Biochemist: The target is a response regulator from Runella: MKNEKVNIFYIDDDADDRMLFEEALAEVDKSIALTALEDADELLYILDNPPPVPYLIFVDLNMPRKNGYQLLKEIKSNQSFRRFPVLILTTSAEEEAIENARLLGANAFITKPSNFASLKAILNKCLKLDWNIASPHGFVIGAN

The starting binder is a nanobody: EVQLVESGGGLVQAGGSLRLSCVASGIIHRSDLRAWYRQPPGNERDWVATILDDEPAYADSVKGRFTVSRDNAKNTLYLQMNSLEPEDTATYYCWDLLAEIWGQGTLVTVSS

Predicted complex (target, then binder):
């Protein structure tokens, strides 16, 4: 019995980070489809073109032309897209970045881990959480 | 072109209050994410407060003392600063987070 394929989106302009994310996700669950993009406008185009529906959208904040805050705002202000969980995955751990992402409606905030094992642990954790009933106390997600 | 102009800075004694204004000119989105930052003399620029529509967020160092608000009819962002301390001395900047533009700054000096 096969259900619809789980689809994960990851938007980051850093090719090394996209490669690491793809490798980590494949080790967590090979059956999960990944759409890794470097361009925020390309993501918005794909979202407007219904199939496939993302289960989770991971967004880096630091991107040229349309930064992750702009992308987050566009997703969460759109009646059709705001239901998609958006998880910030970025190098920043500053109070400012966390609170601005929260204001814009991000579902979680994750500081990019320093090692591959931690990245896999975080992805596995995110895939097991129930994003329909996300708890406010769980906004910042770590490897543990 | 979008420009941000801050005003309302000045000299005030500890315990006092000031209200800063940031007037935006040009093409302005009503739901823009706007922020206040400050740069103490000889230090890096620090985040103070952000507002999206009517929802504010504050740095811990100013929470309870500062209030950010906006008047969309005047395209103006405000920062009400109460219970000022000498450590609040800084040049205060308005920033549009989404357009990534800064104002020129307004100096606040808090004397003991």

How does it sit on the target?

Structural biologist: All the structures and outcomes here are computed predictions, and none is a measurement. Numbering runs sequentially along each chain, without an antibody scheme.

The nanobody covers a mostly helical patch. In CDR1, D32 forms a salt bridge with target K73, and L33 rests on target L104. In CDR2, T50 hydrogen-bonds to target N100 and joins L52, E55 and A57 around target L103. In CDR3, L97 and L98 lie against target Y69, while E100 hydrogen-bonds to target N67 in a loop. Framework residues Y37, W47 and D60 meet an acidic stretch comprising target E95, E96 and E99. This is our first template, the design to beat.

Biochemist: Does L33S with E55D bring stronger binding than the template's?

Structural biologist: No, predicted binding weakens. Binder L33 and E55 lean on target L104 and L103 respectively, and shorter polar side chains probably cover those leucines less well. The variant has no reliable pose, and neither mutation can be blamed alone.

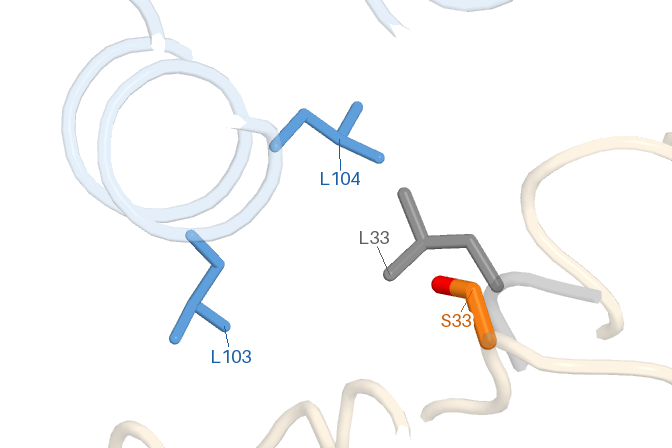
L33S beside target L103 and L104, with the old side chain gray, the new one orange and target residues blue. Each close-up shows one of several predicted models, with close polar atoms joined by dashes; only those that persist from model to model count as bonds in the text.

Biochemist: Suppose someone swaps in E55P alone. Is that an upgrade?

Structural biologist: No, a predicted downgrade. Proline might lose the glutamate's contact with target L103 or distort CDR2 by restricting its backbone, but the placement is too uncertain to tell.

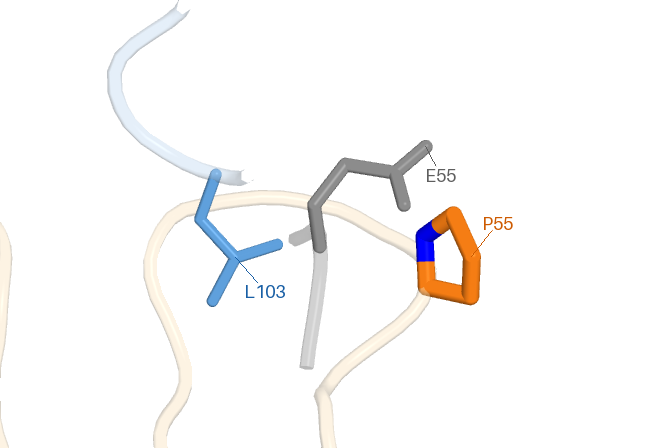
E55P beside target L103.

Biochemist: Is binding gained or reduced with L97Y?

Structural biologist: Gained, in the prediction. This CDR3 leucine sits against target Y69 and N100. Tyrosine keeps the Y69 contact, reaches target E96, and hydrogen-bonds to both E96 and N100, with a backbone hydrogen bond to target N67 as well. Binder L98 loses its contact with Y69, but a ring with a polar tip seems to suit this mixed surface. L97Y enters the template.

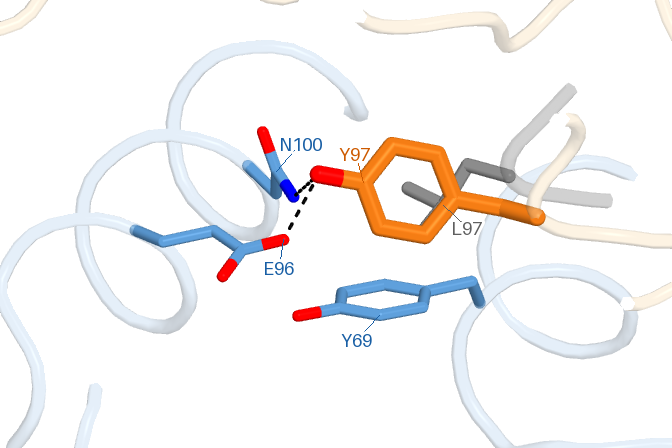
L97Y among target Y69, E96 and N100.

Biochemist: What does E100N in the binder do?

Structural biologist: It sharply weakens predicted binding, leaving no dependable pose. The CDR3 glutamate hydrogen-bonds to target N67. Asparagine can form hydrogen bonds too, so the missing ingredient may be reach or negative charge.

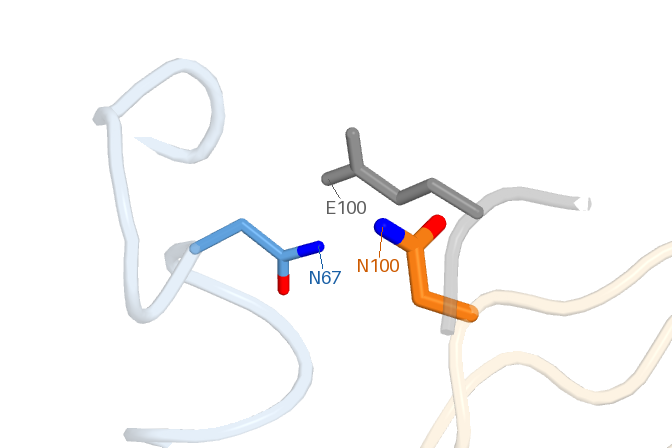
Binder mutation E100N beside target N67.

Biochemist: Any penalty from T50V with A59F?

Structural biologist: Yes, a large computed penalty. In CDR2, T50 hydrogen-bonds to target N100 and touches L103, while A59 only grazes target E95. Valine has threonine's shape without its hydroxyl, and phenylalanine adds considerable bulk. Either could be responsible, and the variant cannot be placed with confidence.

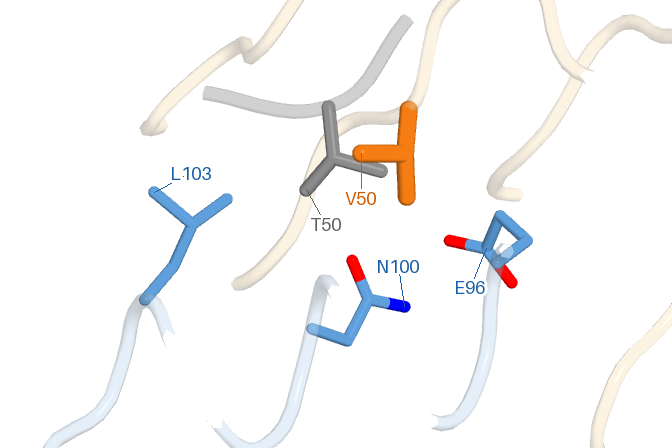
T50V near target E96, N100 and L103.

Biochemist: Does L33M make binding stronger than the template's?

Structural biologist: Yes, stronger binding is predicted. Methionine keeps leucine's contact with target L104 and extends to target N100, although binder Y97 loses its backbone hydrogen bond to target N67. A flexible, unbranched hydrophobic chain apparently fits this space better. L33M is carried forward.

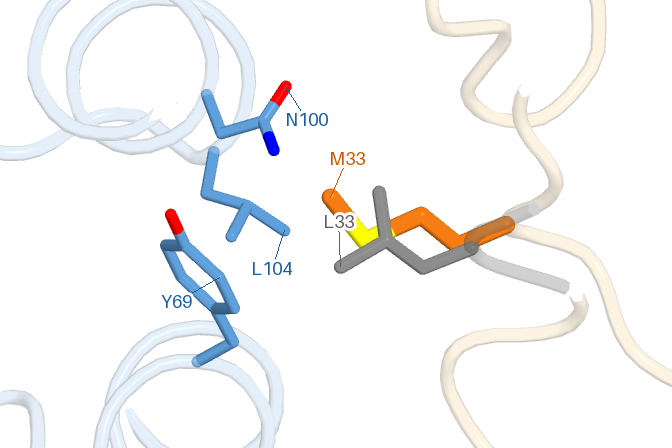
L33M near target Y69, N100 and L104.

Biochemist: Suppose M33F and A57L go in together. Would that be an upgrade?

Structural biologist: No, a steep downgrade in the prediction. Binder M33 nestles against target N100 and L104, and A57 in CDR2 now just brushes target E99 and L103. A rigid ring and a larger branched chain might crowd the interface, though there is no trustworthy pose to confirm it. The template keeps M33 and A57.

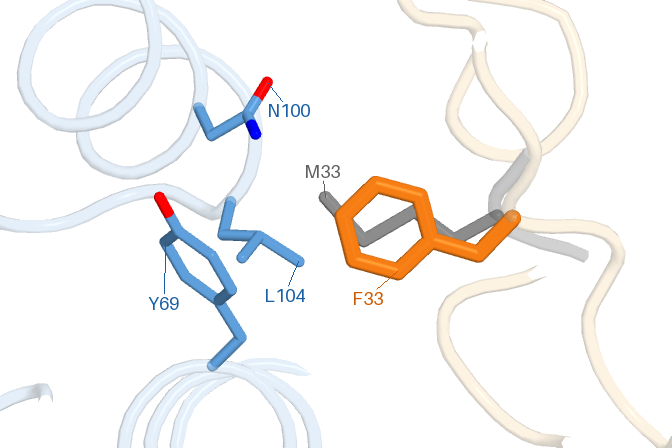
M33F laid onto the earlier design's pose, with target Y69, N100 and L104.

Biochemist: Is binding gained or reduced with E55K and L98D?

Structural biologist: Predicted binding is gained. By now binder L98 only skims target Q70, whereas aspartate there forms a salt bridge with target K73. Binder position 55 hardly touches target L103 with either side chain. The new charge pair is the likelier explanation, but the mutations arrive together, and both join the template.

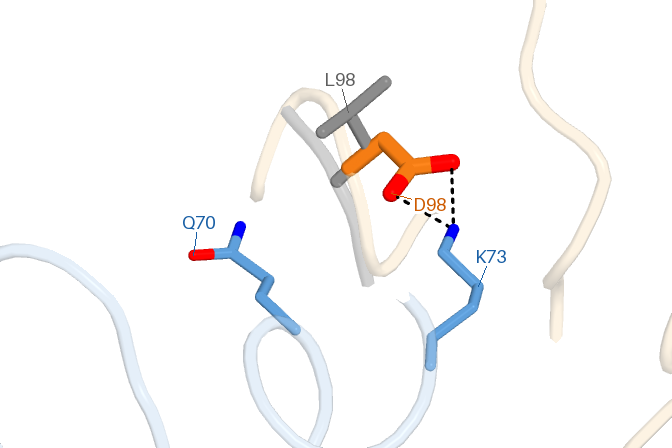
L98D beside target Q70 and K73.

Biochemist: What do D32Y and T50L do to binding?

Structural biologist: They greatly weaken it, as modelled. Tyrosine cannot reproduce D32's salt bridge with target K73, and leucine lacks the hydroxyl that T50 offers target N100. Lost polar partners or added bulk could explain it, but no convincing pose emerges.

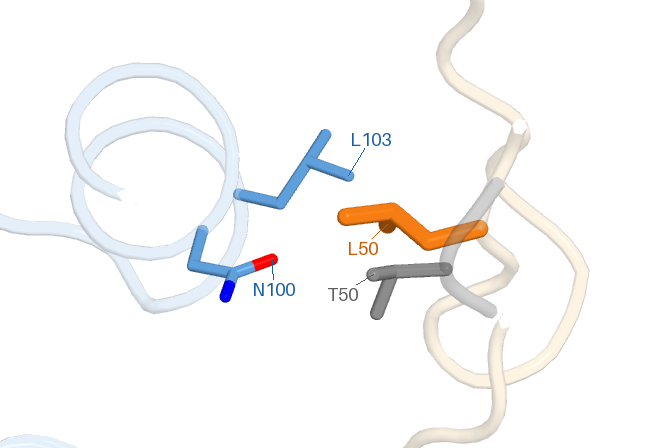
T50L beside target N100 and L103.

Biochemist: Any penalty from A99L?

Structural biologist: None is predicted, and no bonus either. Neither side chain at this CDR3 position makes a consistent contact with the target, so the extra hydrophobic surface presumably goes unused. Alanine stays.

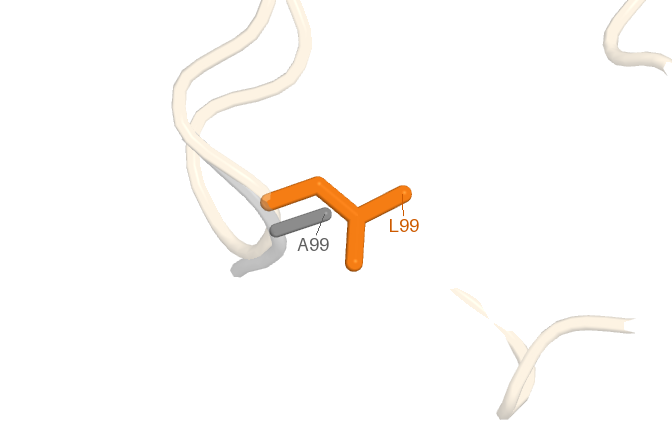
A99L, with no target residue close enough to be drawn.

Biochemist: Does P56Y with E100L bind more strongly than the template?

Structural biologist: No, computed binding weakens. Position 56 in CDR2 only grazes target L103 either way. At binder position 100, leucine gives up the hydrogen bond to target N67 for a glancing contact with Q70, which looks like the costlier change.

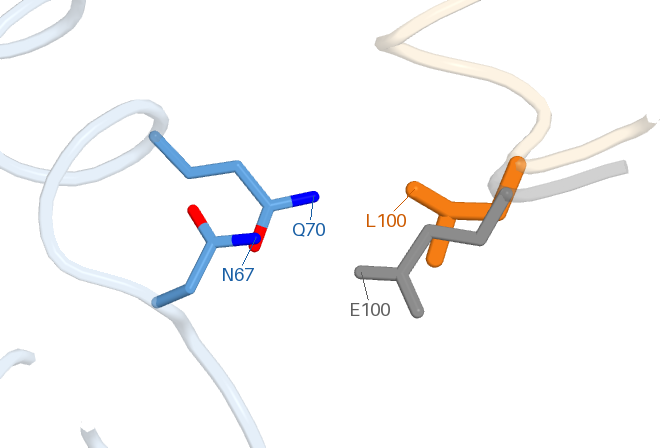
E100L near target N67 and Q70.

Biochemist: And if someone swaps in E100G alone, is that an upgrade?

Structural biologist: No, a major predicted downgrade. The hydrogen bond to target N67 disappears, and glycine finds no lasting contact instead. It may also loosen CDR3. Together with the asparagine and leucine variants, this suggests that glutamate's length and carboxylate matter here.

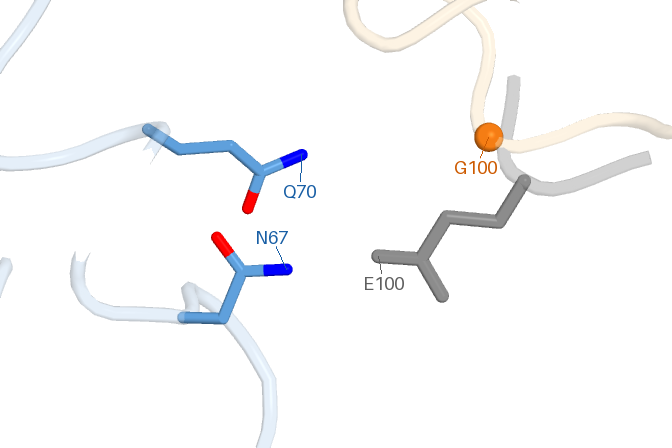
E100G near target N67 and Q70.

Biochemist: Is binding gained or reduced with D32N and L52Y?

Structural biologist: Gained, according to the prediction. Binder position 32 trades its salt bridge with target K73 for a hydrogen bond. Tyrosine at binder position 52 retains leucine's contacts with target L103 and L104 and also lies against K73. With binder D98 already pairing with that lysine, a neutral partner may suffice at 32 while the ring adds coverage. Their contributions cannot be separated, and both enter the template.

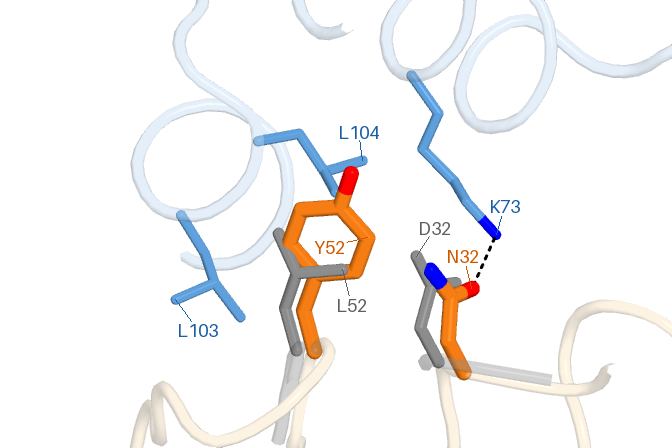
L52Y and D32N around target K73, L103 and L104.

Biochemist: What happens to binding with T50N and Y52E?

Structural biologist: It is predicted to weaken severely, with no settled pose. Glutamate replaces the ring covering target K73, L103 and L104, probably putting a charge beside the two leucines. Asparagine, though polar, may not match threonine's fit against target N100 and L103.

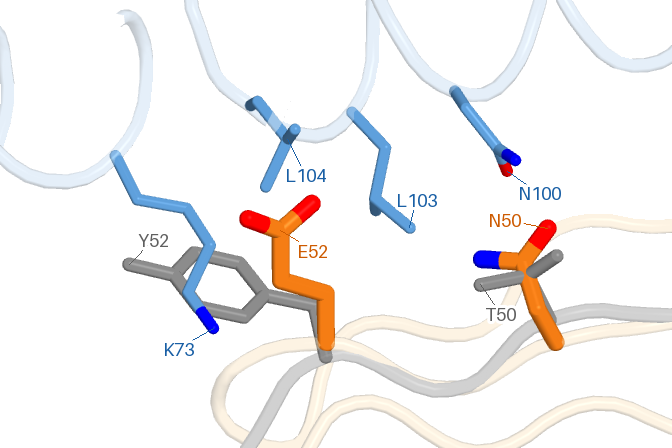
Y52E and T50N laid onto the earlier design's pose, with target K73, N100, L103 and L104.

Biochemist: Any penalty from N32L with D98N?

Structural biologist: Yes, a heavy one in the prediction. Binder N32 hydrogen-bonds to target K73, whereas leucine holds no stable contact. Binder D98 has a salt bridge with K73 and a hydrogen bond to target Q70, whereas asparagine merely brushes K73. The lysine loses both polar partners at once, which plausibly explains the size of the drop.

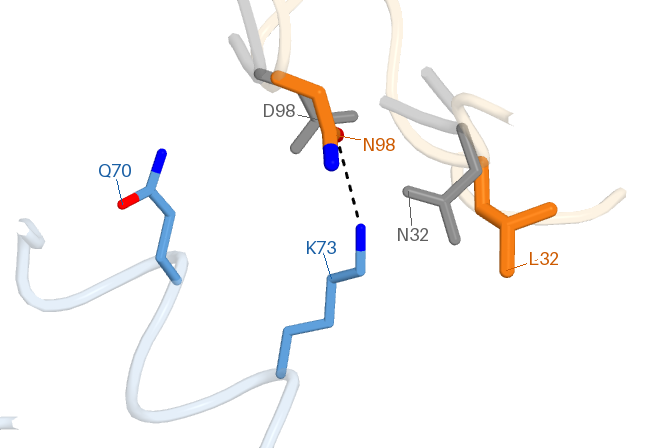
D98N and N32L near target Q70 and K73.

Biochemist: Which design comes out best overall?

Structural biologist: The one carrying D32N, L33M, L52Y, E55K, L97Y and L98D: EVQLVESGGGLVQAGGSLRLSCVASGIIHRSNMRAWYRQPPGNERDWVATIYDDKPAYADSVKGRFTVSRDNAKNTLYLQMNSLEPEDTATYYCWDYDAEIWGQGTLVTVSS

Its predicted binding is far better than the starting design's, and its interface is modelled with confidence.

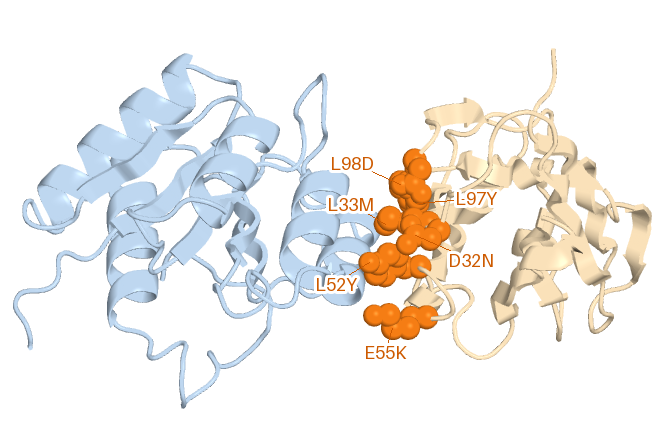
The whole final complex, with the target pale blue, the binder pale orange and side chains that differ from the start as orange spheres.

Biochemist: So what does this target want from a binder?

Structural biologist: The predictions favor hydrophobic coverage combined with well-placed polar partners. Target Y69, L103 and L104 are covered by a flexible methionine at binder position 33 and tyrosines at 52 and 97, with Y97 also hydrogen-bonding to target E96 and N100. Target K73 suits a carboxylate at binder position 98 and a hydrogen-bonding side chain at 32. Framework Y37, W47 and D60 still meet the acidic stretch, though no variant tests them.

The predictions also favor keeping the binder's small, hydroxyl-bearing T50, although it only ever changes alongside another residue. Binder E100 is worth keeping too: every variant replacing it fares worse, even though its bond to target N67 is not among the final design's contacts. The changes to avoid appear to be stripping target K73 of polar partners, putting short polar or charged side chains at binder positions 33 or 52, and enlarging 33 and 57 together.